User: The target is an FKBP-type peptidyl-prolyl cis-trans isomerase from Ellagibacter, possibly a single domain.

Target sequence: MLERGQKVAINYAGWLEDGTEFVNTWLVPDSATITIGASGLLPAFEEQLLPMENGTRRTFSIPCEKAYGAYDPAGVISVAADTFPHASELPIGQYIEFSIPGGKARAKVLAIEDGQVLFDTNHELAGHNLSFEVELVDDGTTTALEAEGSSTGCGCNRLRESLGKCDCDHGHAHH

Starting nanobody, numbered sequentially: EVQLVESGGGVVQPGGSLRLSCVASRIPFFPNDRAWYRQTPGNQRDWLATISPLGSAFYADSVKGRFTVSRDNAKNTVYLQMNSLRPEDTALYYCRDLENGYWGQGTLVTVSS

Folding the sequences together gives this model.
């Protein structure tokens, strides 16, 4: 079991339900170094690392409630168009940032109708479950497993293979 | 240890261009908001641009149309393309991890004839 404060090296890739890949550390030679409990990772992601052993891979999903949040239909709000200079120029289908007391807010412009601007104030990743594949490359205890390699060295993982994004041409004879 | 490292600063003529990079050294991150700021002598750091995890970009009015922020999540890198540079753009340029509040050490941009 990995412990709080332990420095480990991992590789990981993440994707949305529609197959959109939003991170992939296998695309570079170096693995990610993290400190358990101190790296700013999602708590639910970090919990999946704890039982891992050196050189193993794990695939898991984090429900949106434990990631960026569930989609909230009440987050769609209506604001009078005359509150905005040049409201007719707002980019429908895109996010804007605007000033509020205490900072900035972000919303997607859904429509401009009947003197109102309809905004979606949900985070862009709200309602998305996150899927991951993770490899524990080095648990920080020894280098005994360093020579095993956990990937082909070409940035391939299960997601990239299923999407046809593996472009490695090294031939393993067992194909 | 998490660090943001800016590069690409330098001296350029008015009307010139520079591309700044900011890499998260030694630790990849989950996609989060990254931002660019700059600081001139005697002033507070000014926000310039923000880029969201999925690539939505937001700009201060002072740089809209001249500066473009972009990102390559696989390389843990964000970029700031600066075109049509003016002497007033001379500053220390910083990137920032908005979720965790980390700052880079800055890269100096000097626009002078």
């Amino acid at each position: 079991m990995l412990e709080r404060g332990q420095k480990v090296a991992i590789n990981y890739a993440g994707w949305l339900e529609d197959g959109t890949e939003f991170v992939n550390t296998w695309l570079v030679p170096d693995s990610a170094t993290i400190t358990i409990g101190a790296s700013g990772l999602l708590p639910a992601f970090e919990e999946q690392l704890l039982p891992m052993e050196n050189g193993t891979r794990r695939t898991f999903s984090i429900p949106c409630e434990k990631a960026y949040g569930a989609y909230d239909p009440a987050g769609v709000i209506s604001v009078a168009a005359d509150t905005f200079p040049h409201a007719s120029e707002l980019p429908i289908g895109q996010y804007i940032e605007f000033s509020i007391p205490g900072g900035k807010a972000r919303a997607k412009v859904l429509a401009i109708e009947d003197g109102q601007v309809l905004f979606d104030t949900n985070h862009e990743l709200a309602g998305h479950n996150l899927s991951f594949e993770v490899e524990l490359v080095d648990d920080g205890t020894t280098t005994a497993l360093e020579a095993e390699g956990s990937s082909t060295g070409c940035g391939c993982n299960r997601l990239r293979e299923s999407l046809g994004k593996c472009d490695c041409d090294h031939g393993h004879a067992h194909h | 240890e998490v660090q943001l490292v800016e590069s690409g600063g330098g001296v350029v003529q008015p009307g010139g261009s520079l591309r700044l990079s900011c890499v998260a050294s030694r630790i990849p991150f989950f996609p989060n908001d990254r931002a660019w700021y700059r600081q001139t002598p005697g002033n507070q750091r000014d926000w310039l641009a923000t880029i969201s995890p999925l690539g939505s970009a937001f700009y201060a009015d002072s740089v809209k149309g001249r500066f473009t922020v972009s990102r390559d999540n696989a390389k843990n890198t964000v970029y700031l393309q600066m075109n049509s540079l003016r002497p007033e753009d001379t500053a220390l340029y910083y990137c920032r991890d908005l979720e965790n509040g980390y700052w880079g050490q800055g890269t100096l941009v000097t626009v002078s004839s």

Model: All structures and changes in binding here are computed predictions, not measurements.

User: How do the binder swaps I27T, D33E and L54N compare with the starting baseline?

Model: They probably underperform it by far. No reliable pose emerges, so the cause is unclear. At stake are D33's salt bridge with target R106 and L54's hold on target E124 and L125; I27 has no steady partner.

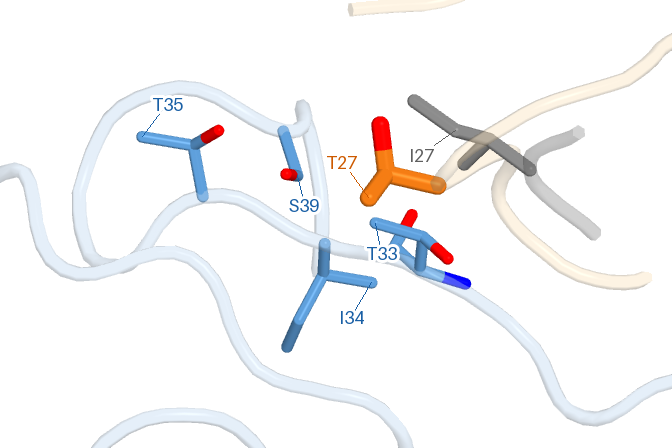
I27T laid onto the earlier pose near target T33, I34 and T35, with the old side chain gray, the new orange and target residues blue. These views use one predicted model apiece and draw its polar contacts as dashes; the description keeps to bonds found in a majority of the models.

User: What do R26G, F29M, S56E and F58I do to recognition?

Model: Predicted recognition looks essentially the same. The pose shifts, and G26 gains backbone hydrogen bonds with target T33 and T35. However, M29 only grazes target Y12, E56 trades target Y95 for likely repulsion from E124, and the smaller I58 loses target Y95 and R106. Gains and losses may cancel, and the baseline stays.

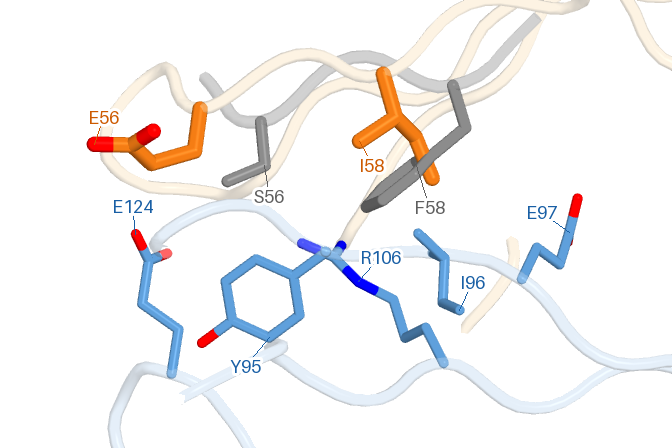
F58I and S56E near target Y95, I96, E97, R106 and E124.

User: True or false: R26L and the baseline bind about equally?

Model: False; the variant is predicted to bind worse. CDR1's R26 has no steady contact, and leucine merely brushes target A38, S39 and G40. The binder shifts, gaining framework contacts but parting S56 from target Y95 and F58 from target E97, which may explain the decline.

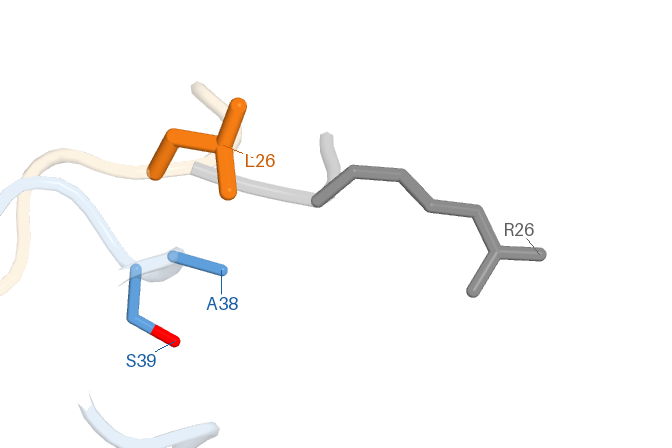
R26L near target A38 and S39, with the old binder laid onto the new pose.

User: Are R26Y, P28T, F30Y and P31A beneficial?

Model: No, they are predicted to be severely detrimental, with no dependable pose. In the baseline, F30 rests against target F132, and P31 against target F22. An added hydroxyl or a lost proline ring might disturb that nonpolar fit.

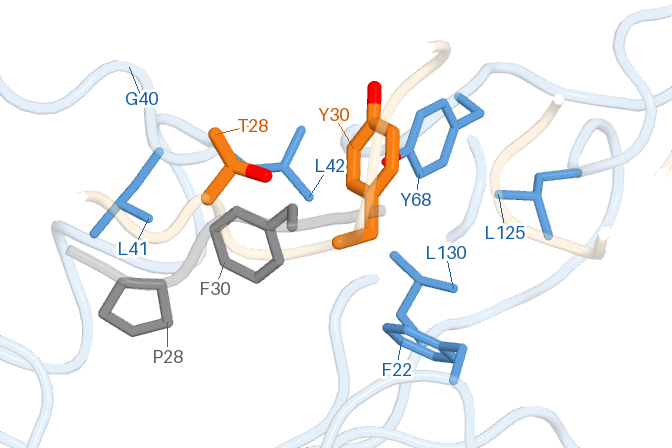
F30Y and P28T laid onto the earlier pose near target F22, L41, L42 and Y68.

User: What would you expect P31F, N32D, S56R and E99F to do to binding?

Model: Probably weaken it greatly. The model cannot place this variant reliably. N32 and E99 have no steady partners to lose, but larger residues replace P31, by target F22 and Y68, and S56, by target Y95, so crowding is possible.

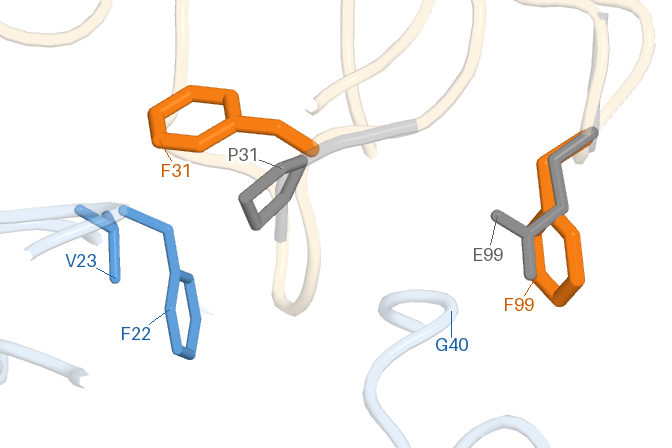
P31F and E99F laid onto the earlier pose near target F22, V23 and G40.

User: Would F29V be a step backward?

Model: No, a predicted step forward, and it becomes the baseline. CDR1's F29 offers a backbone hydrogen bond to target Y12, whereas valine nestles against target Y12, L41, F45 and F132. The compact, branched side chain apparently fits this hydrophobic pocket better. Framework A74 also gains a backbone bond with target N24.

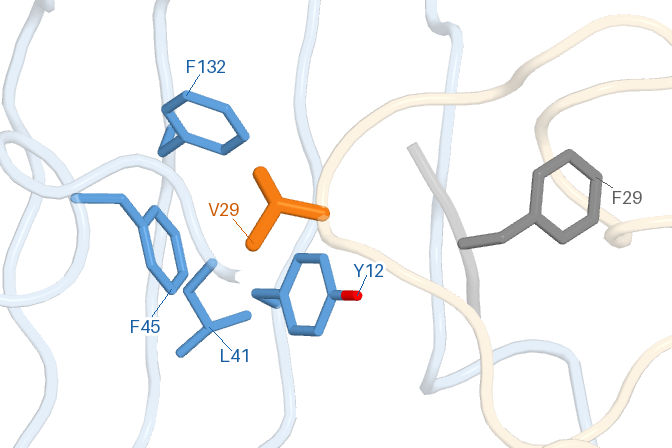
F29V among target Y12, L41, F45 and F132, with the old binder laid onto the new pose.

User: How do I27D, S52T, P53V and F58W compare with that baseline?

Model: They probably outperform it, and all carry forward. In CDR2, W58 keeps phenylalanine's contacts with target Y95, I96, E97 and R106, adding a hydrogen bond to E97, as its ring NH allows. T52 retains the bond to target E124 and adds packing, V53 exchanges target E124 for F22, and D27 remains peripheral. The pose shifts too, and no swap can be credited alone.

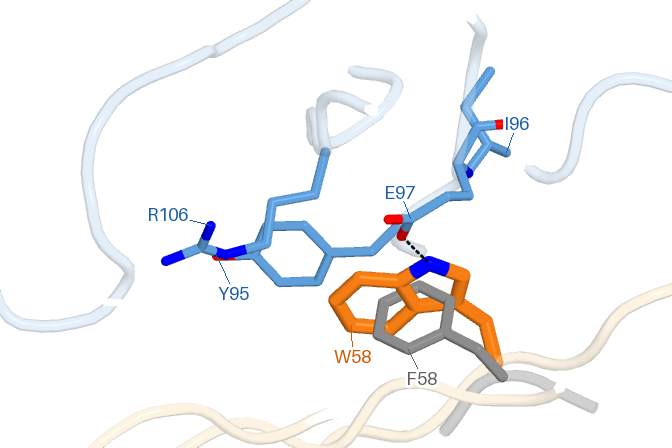
F58W against target Y95, I96, E97 and R106.

User: How do T50N, T52D and L98I affect recognition?

Model: Predicted recognition suffers, so the baseline stands. N50 loses threonine's hydrogen bond to target E97, and I98 loses leucine's contact with target R106. D52 replaces a hydrogen bond to target E124 with a neighbouring negative charge, probably a poor match for that acid.

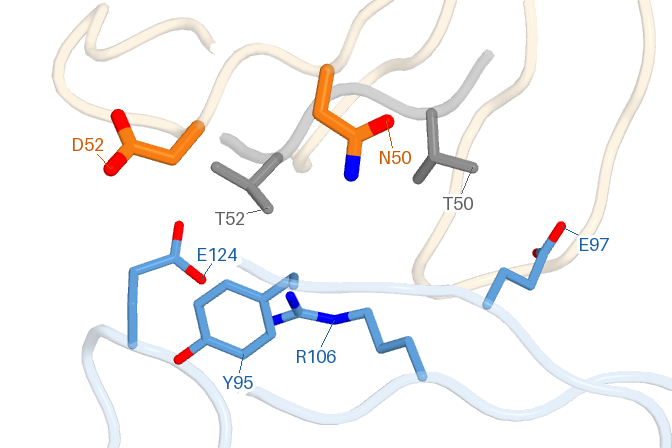
T52D and T50N near target Y95, E97, R106 and E124.

User: True or false: D27Y, T50V and E99D leave binding about equal?

Model: False; predicted binding is far worse, and the pose is uncertain. Valine lacks the hydroxyl that T50 offers target E97, and tyrosine adds bulk near target T33. CDR3's E99, now paired with target R106 and H123, is also shortened. Any of these could be responsible.

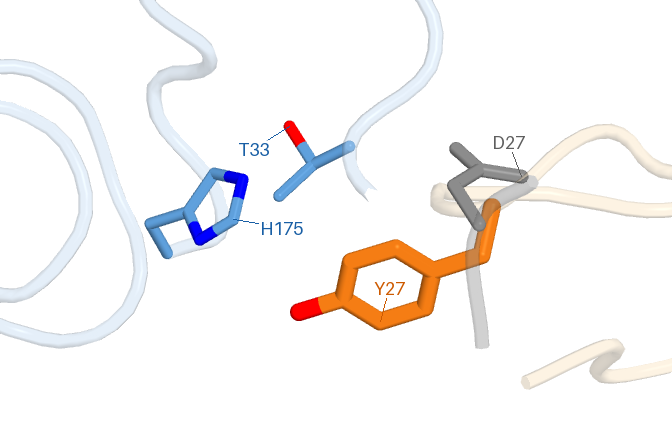
D27Y with target T33 and H175.

User: Do D27S, P28Q, F30P and D33N benefit engagement?

Model: No, they are expected to harm it badly, leaving no trustworthy pose. Baseline P28 touches target L41, F30 touches target L42 and F132, and D33 pairs with target R106. Reshaping CDR1 while removing that charge could undermine both hydrophobic and ionic anchoring.

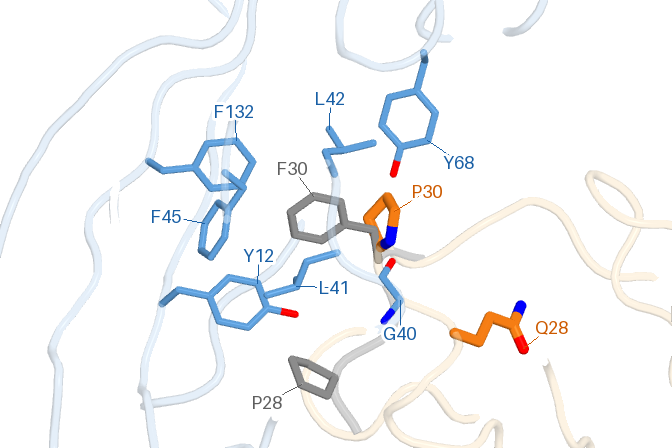
F30P and P28Q laid onto the earlier pose near target L41, L42, Y68 and F132.

User: What should P28F, F30I and E99D do to binding?

Model: Probably strengthen it greatly, and they form the new baseline. I30 keeps target L42 and F132 and adds Y68, suggesting that a branched aliphatic residue suits this pocket. F28 lies against target G40, whereas proline touched L41. D99 preserves the salt bridge to target R106 and the hydrogen bond to H123, so E99D is tolerated here. Individual contributions remain unresolved.

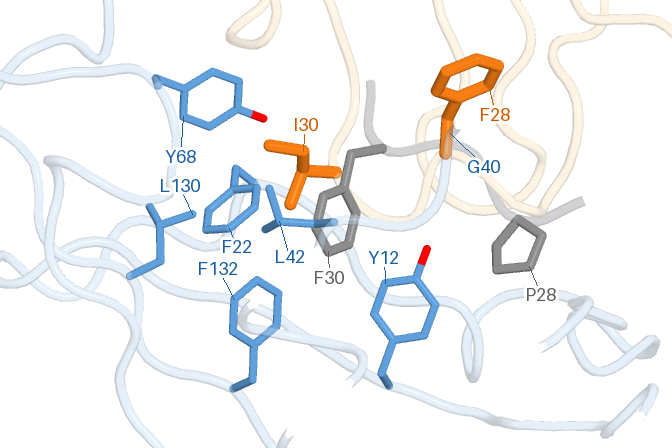
F30I and P28F near target G40, L42, Y68 and F132.

User: Would I30T, L54I, L98Q and D99L be a step backward?

Model: Yes, predicted binding worsens sharply, without a credible pose. T30 brings polarity to a hydrophobic site, I54 changes the shape facing target L125, and Q98 and L99 replace two partners of target R106, removing a salt bridge. Each might contribute.

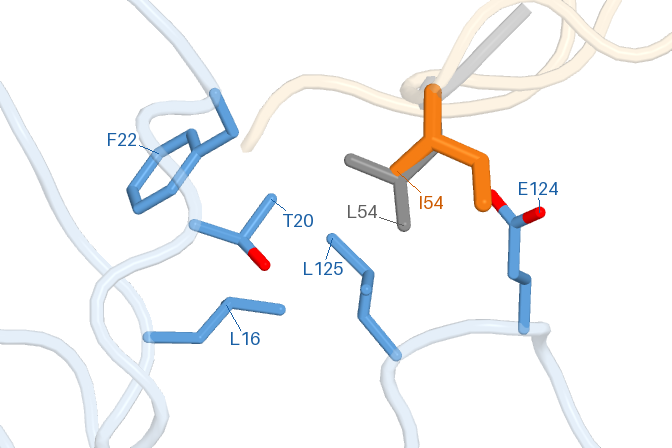
L54I laid onto the earlier pose near target F22, E124 and L125.

User: How do R26K, V53I, L54I and D99Y compare with the baseline?

Model: They probably fall far below it, and no convincing complex forms. Baseline R26 touches target A32, while V53 and L54 both meet target L125. These three swaps are conservative but could alter the fit, and Y99 cannot supply the charge for target R106.

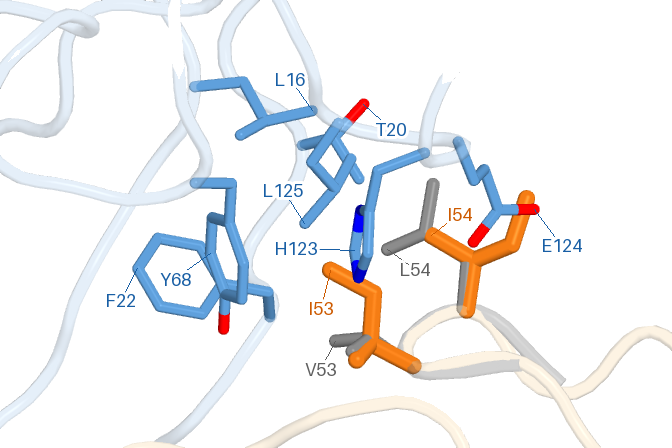
L54I and V53I laid onto the earlier pose near target Y68, E124 and L125.

User: How do I30Y, D33Y, L98R and D99V affect recognition?

Model: Predicted recognition suffers heavily, with the pose unresolved. Both acids paired with target R106 disappear, and R98 could bring a repelling positive charge beside it. Y30 may also fit the pocket by target L42 poorly.

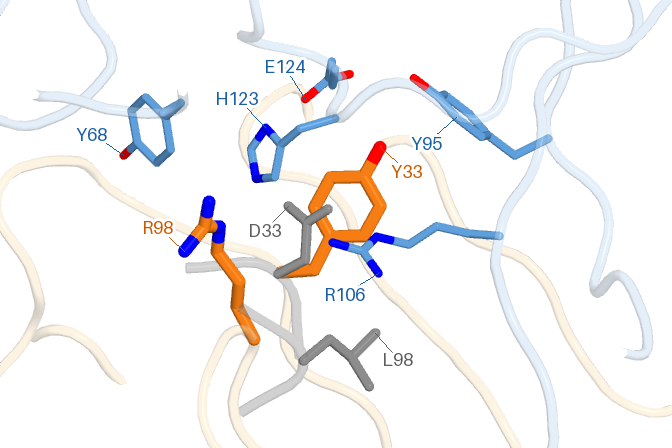
D33Y and L98R laid onto the earlier pose near target R106, H123 and E124.

User: True or false: V29M, L54F and L98V leave binding about equal?

Model: False; the variant is predicted to bind far worse, and its placement is unreliable. Methionine replaces the valine that fits target Y12, L41 and F45, F54 adds bulk by target L125, and the shorter V98 may miss target R106. The culprit cannot be singled out.

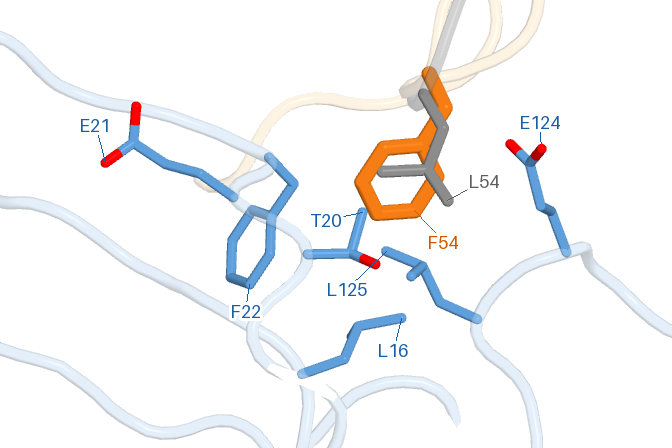
L54F near target F22, E124 and L125.

User: Are D33S, L54F, S56F and D99E beneficial?

Model: No, they are predicted to be strongly detrimental. The binder adopts a different pose in which S33, F56 and E99 lack steady contacts, forfeiting both salt bridges to target R106 and S56's contact with target Y95. F54 reaches target F22 but loses the backbone bond to E124.

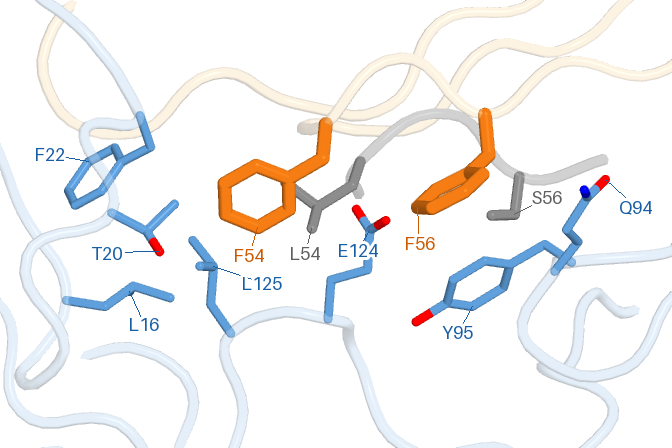
L54F and S56F near target F22, Y95, E124 and L125.

User: Which design is best overall?

Model: The one carrying I27D, P28F, F29V, F30I, S52T, P53V, F58W and E99D, predicted to bind far better than the start, with a confidently modelled interface.

Final sequence: EVQLVESGGGVVQPGGSLRLSCVASRDFVIPNDRAWYRQTPGNQRDWLATITVLGSAWYADSVKGRFTVSRDNAKNTVYLQMNSLRPEDTALYYCRDLDNGYWGQGTLVTVSS

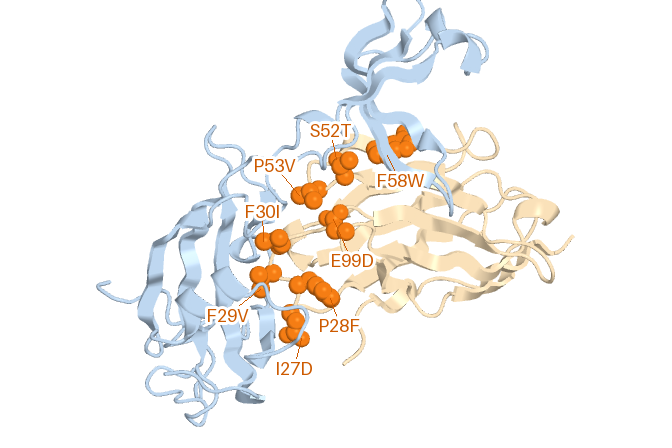
The final complex, with the target pale blue, the binder pale orange and changed side chains as orange spheres.

User: What does this target want from a binder?

Model: The predictions favor branched hydrophobic residues in CDR1: V29 against target Y12, L41 and F45, and I30 against target L42, Y68 and F132, with P31 beside target F22. In CDR2, they favor a hydroxyl at 52 for target E124, nonpolar V53 and L54 for target L125, and W58 across target Y95, I96, E97 and R106. Around target R106, they favor acidic D33 and D99 together with L98.

They argue against losing those acids, putting an acid at 52 beside target E124, adding polarity at 30, or replacing P31 or L54. Those warnings come from combined swaps, so they are less certain than the isolated gain from F29V.